Replacements in a minibinder against a Sinosporangium polyketide cyclase

Target, a Sinosporangium polyketide cyclase / dehydrase and lipid transport protein, possibly a single domain: MDSASQGAADLLTGLGQAAVRFGNVGRAVHQAHQPFVRWEPFSRLSRSGVATGMVFVLPDGREVCFEVGVAMDGQGFRVRGEVSDEGERLVELPVSDTANVRECLVVLRAYVGEVTGPARRILDERMAALHEPD

Starting binder, 66 residues: MGERRVKISKDQKRRAFRLFLEIMEENPDADEHEAMRILFYRLILVVEGPSDETVVKKIREFVASQ

The site combined a helical patch of the target (A4, A8, L11, L12), a strand running from E40 to S46, and loops around R47 and G74. The binder laid its N-terminal loop along the strand and set helices 1 and 2 against the rest. All structures and outcomes here are model predictions, untested by experiment. Replacements always refer to the binder, and the baseline is the best design so far.

Candidate 1, R5->Y/I8->L, ranked far lower than the start. In the binder's loop, R5 had rested on target F42 and V55 and formed a salt bridge with target E63, while I8 touched target S43 and L45. Tyrosine cannot supply that charge, and leucine branches differently. The variant could not be placed reliably, and either change may have been responsible.

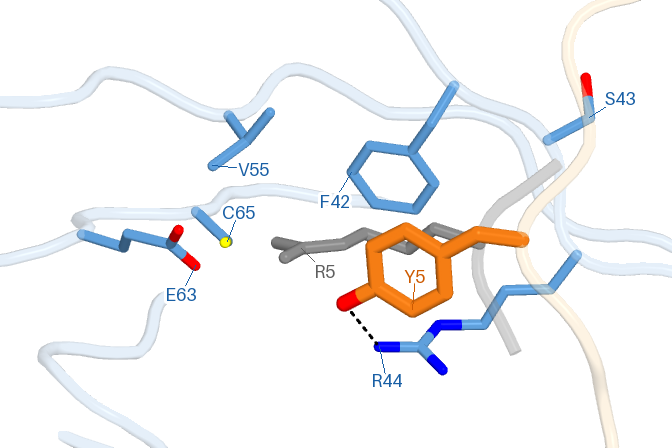
R5->Y near target F42, V55 and E63, with the old side chain gray, the new one orange and target residues blue. Dashes in these pictures mark polar contacts in a single prediction; the text counts only contacts that most of the models share.

Candidate 2, E3->W/M36->W, was strongly disfavored by the calculation. E3 had hydrogen-bonded through its backbone to target R44. M36, on helix 2, had fitted among target A8, L11, F77 and V101, where a rigid indole may be too bulky. No dependable complex emerged to check this.

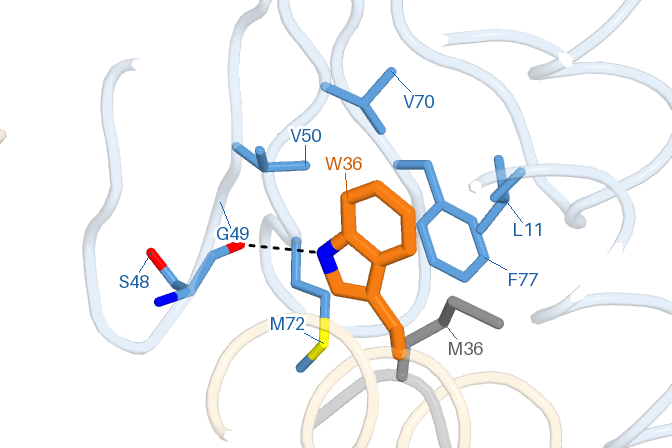
M36->W beside target L11, V50, M72 and F77.

Candidate 3, V6->Y/I8->Y/R37->F, was a much poorer predicted binder, with an uncertain pose. Binder V6 and I8 had lain against target S43 and L45, with V6 pairing backbone to backbone with S43. Aromatic rings might crowd this pairing, though R37, which touched target M72, changed too.

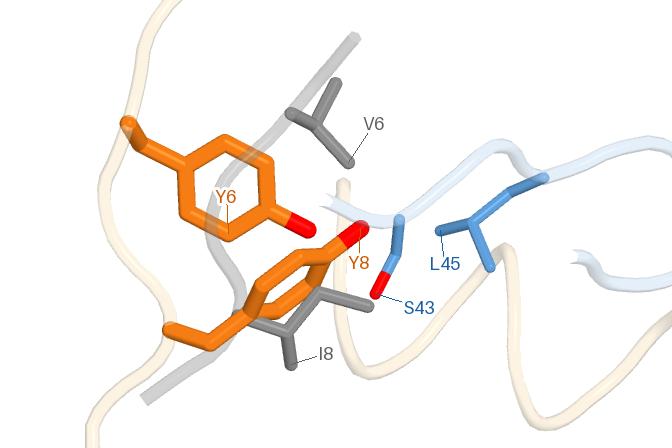
V6->Y and I8->Y laid onto the earlier pose, by target S43 and L45.

Candidate 4, E3->K/E32->A/A35->Q, was predicted to be very damaging, and its binding mode was unresolved. On helix 2, E32 had touched target F77 and hydrogen-bonded to the backbone of target V101, a bond alanine's side chain cannot make. Glutamine added bulk where A35 met target A4, and K3 reversed a charge near target R44. Any of these could have hurt.

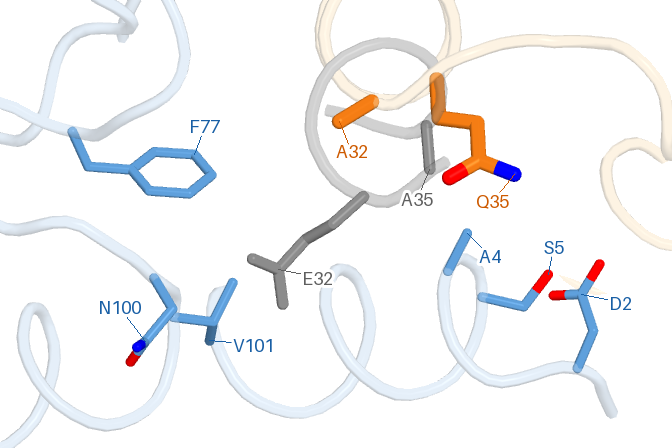
E32->A and A35->Q near target A4, F77 and V101.

Candidate 5, R5->L/F40->I, ranked far lower and found no convincing placement. The ring of F40, on helix 2, had nestled among target L11, R47 through V50, and M72, a space isoleucine would probably fill poorly. Leucine also removed the charge that paired with target E63.

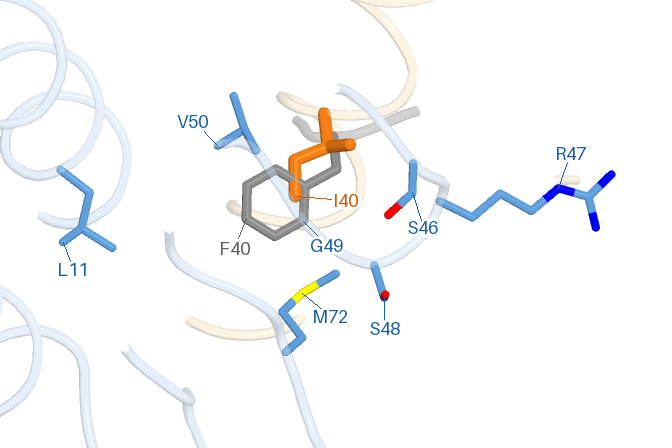
F40->I among target L11, R47, S48, G49, V50 and M72.

Candidate 6, E3->N/Y41->R, was predicted to strengthen binding greatly and became the baseline. N3 kept the backbone hydrogen bond to target R44. On helix 2, Y41 had leaned on target R47, whereas R41 made no persistent contact in this model. The contacts did not explain the gain or show which replacement produced it.

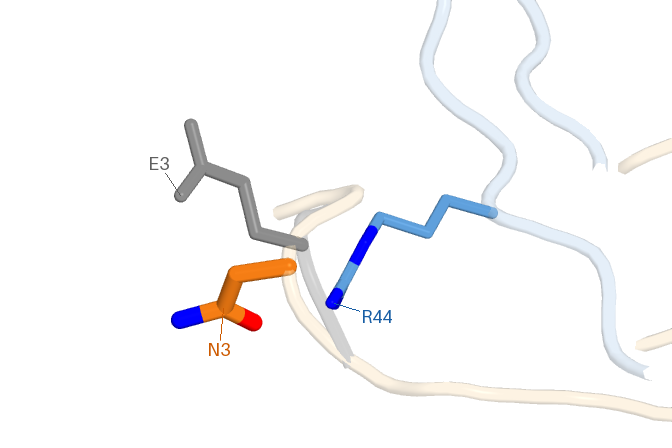
E3->N next to target R44.

Candidate 7, H33->R/S65->A, was strongly disfavored against the new baseline and gave no trustworthy pose. H33, on helix 2, had touched target M72, G74 and Q75 and hydrogen-bonded to the G74 backbone. Arginine can also donate such a bond, and S65 on helix 3 lay outside the interface, so the cause was unclear.

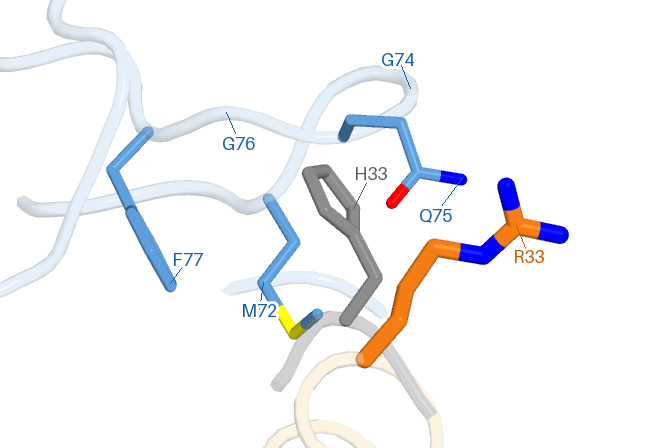
H33->R by target M72, G74 and Q75.

Candidate 8, I8->Y/M36->L, was predicted to weaken binding severely, leaving the complex ill-defined. Tyrosine again replaced the compact I8 beside target S43 and L45. Leucine kept position 36 hydrophobic but changed its shape against target L11, M72 and F77. Their effects could not be separated.

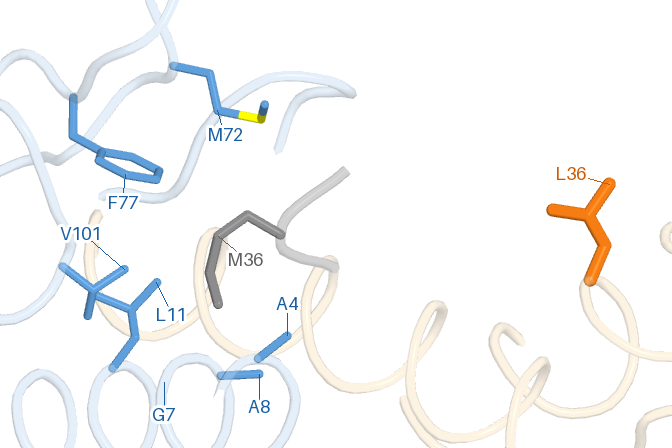
M36->L laid onto the earlier pose, among target A8, L11, M72, F77 and V101.

Candidate 9, F20->S/L39->S, ranked far lower, without a reliable pose. F20 on helix 1 had covered target S5 and A8, and L39 on helix 2 had covered target A8 and L12. Small polar serines probably left this largely nonpolar patch exposed, and may have loosened the binder's own core.

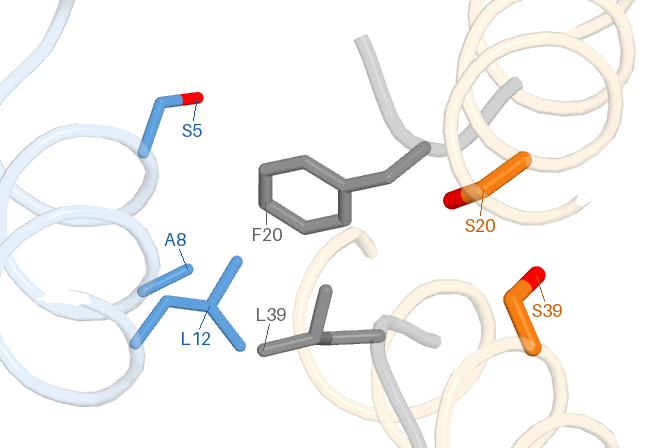
F20->S and L39->S laid onto the earlier pose, facing target S5, A8 and L12.

Candidate 10, I44->E/I59->L, was predicted to be advantageous and was carried forward. On helix 2, E44 kept the isoleucine's contacts with target S46 and R47 and added a salt bridge to R47, a plausible source of the gain. L59 on helix 3 stayed off the interface, but could have contributed indirectly. Elsewhere, binder L21 reached target M1, R5 no longer sat near the like charge of target R44, and R37 left target M72.

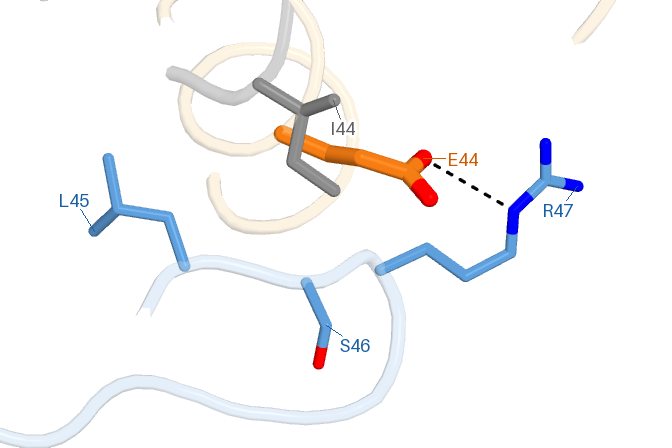
I44->E alongside target L45, S46 and R47.

Candidate 11, K7->R/L21->M/D31->E, proved a much poorer predicted binder despite its conservative chemistry. Loop residue K7 had formed a salt bridge with target E40, but R7 lay on target P41 instead. On helix 1, M21 touched target S5 rather than M1, while E31, like D31, only grazed target A4. Binder H33 lost its bond to target G74, and R5 again neared target R44. The missing polar links may explain the drop.

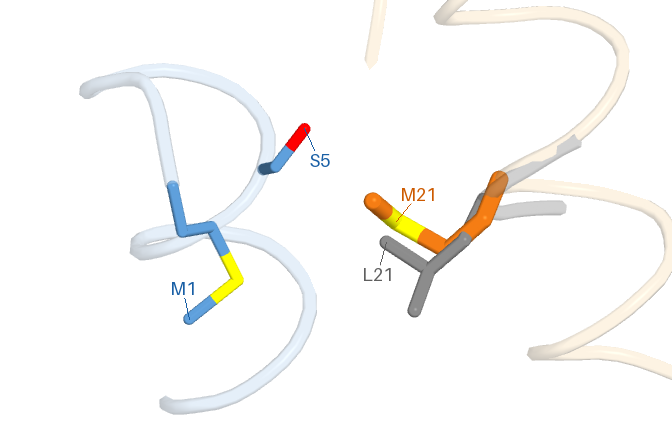
L21->M near target M1 and S5.

Candidate 12, F17->V/M24->K, was predicted to be highly damaging and could not be positioned with confidence. On helix 1, F17 had spanned target M1, A8, A9 and L12, probably beyond a valine's reach. Lysine also put a charge where M24 had brushed target D2, A4 and S5, so the loss could not be assigned to valine alone.

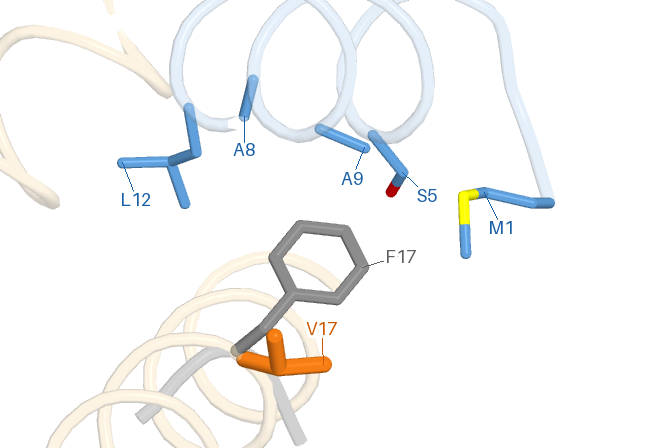
F17->V facing target M1, A8, A9 and L12.

Candidate 13, R4->P/H33->R/M36->V, ranked higher and became the baseline. P4, like R4, only skimmed target S43 and R44, though proline may have stiffened the loop. R33 kept the bond to the target G74 backbone, so arginine was acceptable here despite candidate 7. V36 gave up target V101 but retained A8, L11, M72 and F77.

The smaller side chain may have let helix 2 settle differently: binder R37 regained target M72, and E44 added a hydrogen bond to the target R47 backbone. Binder R5 also reached target C65, while F17 and L39 lost some contact with the helical patch. No replacement could be credited individually.

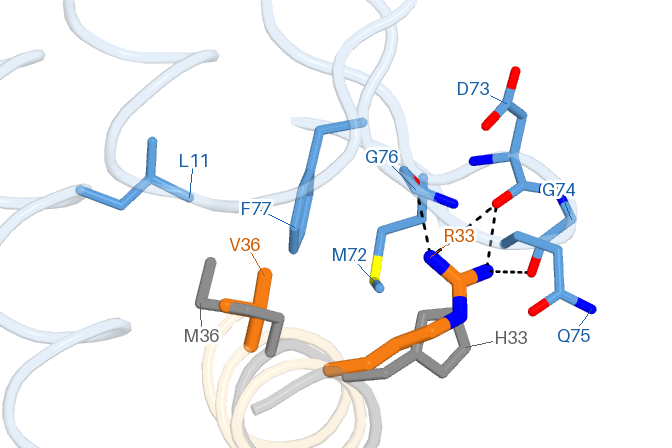
M36->V and H33->R near target L11, M72, G74, Q75 and F77.

Candidate 14, R15->Q/M24->K/F62->L, was heavily disfavored by the calculation. K24 gained a salt bridge with target D2, and position 15 stayed clear of the target. L62 on helix 3 lost the phenylalanine's faint contact with target R47. Binder F40 also left R47, and L43 left target L45, suggesting a shifted helix 2.

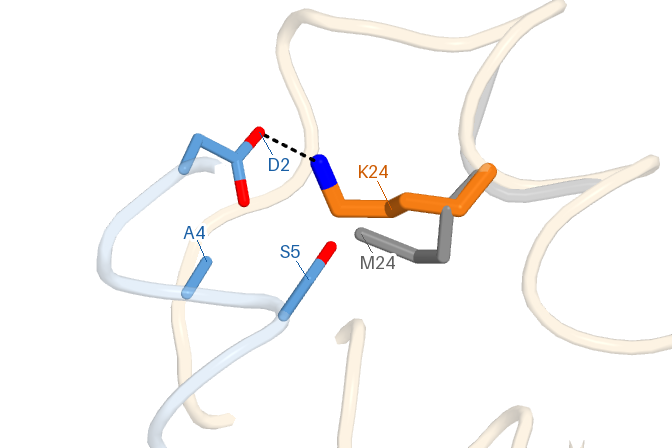
M24->K near target D2, A4 and S5.

Candidate 15, I8->V/M24->K, ranked far below the baseline. K24 again paired with target D2, but the shorter V8 hardly reached target L45. Binder L43 lost L45 too, L21 lost target M1, and E44 lost its bond to the target R47 backbone. The new salt bridge apparently did not offset the looser fit.

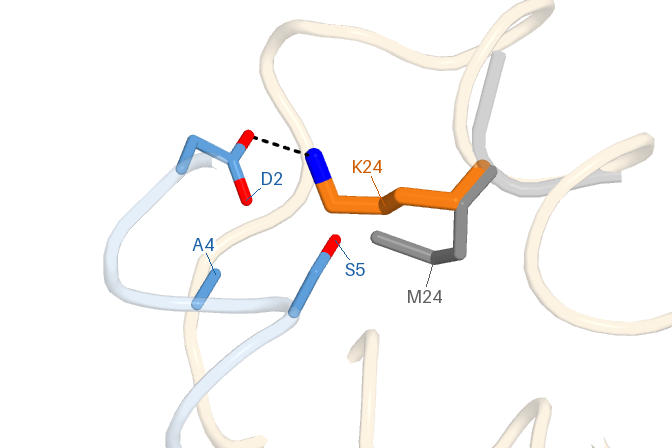
M24->K with target D2, A4 and S5.

Candidate 16, R14->K/M24->K, was predicted to weaken binding sharply. Neither residue at position 14 engaged the target, and K24 still bridged to target D2. Binder L43 traded target L45 for L12, while L21 and R5 lost target M1 and C65. With so mild a partner replacement, K24 was the likelier cause, although it was not tested alone.

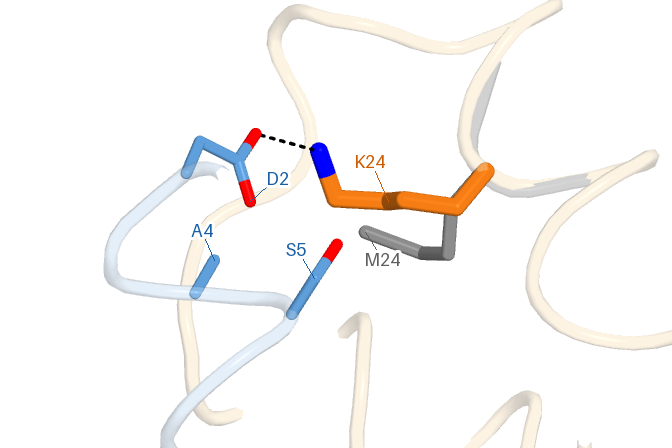
M24->K beside target D2, A4 and S5.

Candidate 17, I8->V/F20->L/M24->K, was a far poorer predicted binder. V8 lost target L45, L20 kept target A8 and added A9, and K24 lay against target S5 with no salt bridge. Binder L43 again came away from target L45, as in every resolved K24 complex, hinting that the lysine disturbed the helices' seating.

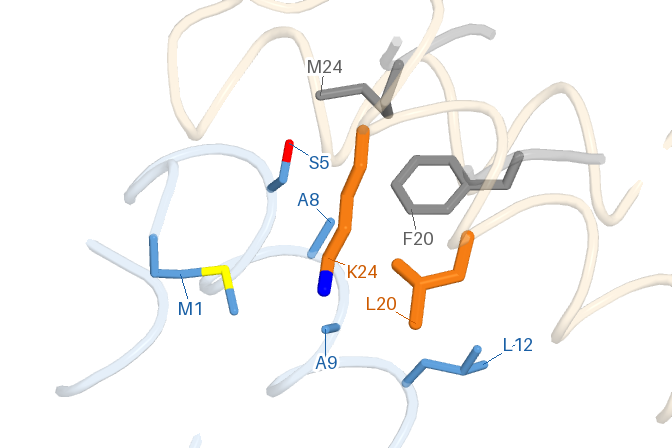
F20->L and M24->K near target S5, A8 and A9, with the old binder laid onto the new pose.

The best design overall was candidate 13, carrying E3->N/R4->P/H33->R/M36->V/Y41->R/I44->E/I59->L. It ranked far higher than the start and had a confidently predicted interface. In its model, N3 also hydrogen-bonded to target S46, and R41 touched target R47 despite their like charges.

Final binder: MGNPRVKISKDQKRRAFRLFLEIMEENPDADEREAVRILFRRLELVVEGPSDETVVKKLREFVASQ

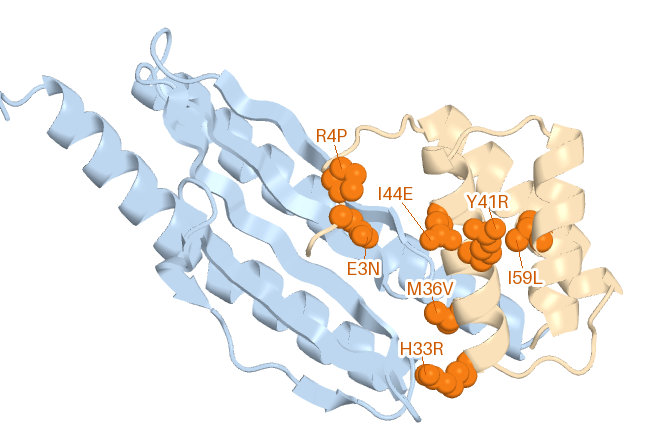
The final complex, with the target pale blue, the binder pale orange and side chains that differ from the start as orange spheres.

Although replacements were always tested in groups, the predictions favored a consistent pattern. Along the target strand, they favored backbone hydrogen bonds from binder N3 and V6, with R5 and K7 answering target E63 and E40, and aliphatic V6, I8, L43 and V47 around target L45. On the helical patch and the adjoining surface near target V50, M72 and F77, they favored hydrophobic F17, F20, L39 and F40, with a compact valine at 36. At the rim, they favored an acid at 44 facing target R47, and side chains at 32 and 33 able to hydrogen-bond to the target V101 and G74 backbones.

The calculation disfavored designs that removed the charge at binder position 5, replaced K7 or I8, put large aromatics at 6 or 36, shrank 17, 20, 39 or 40, or placed lysine at 24, even when that lysine gained a salt bridge.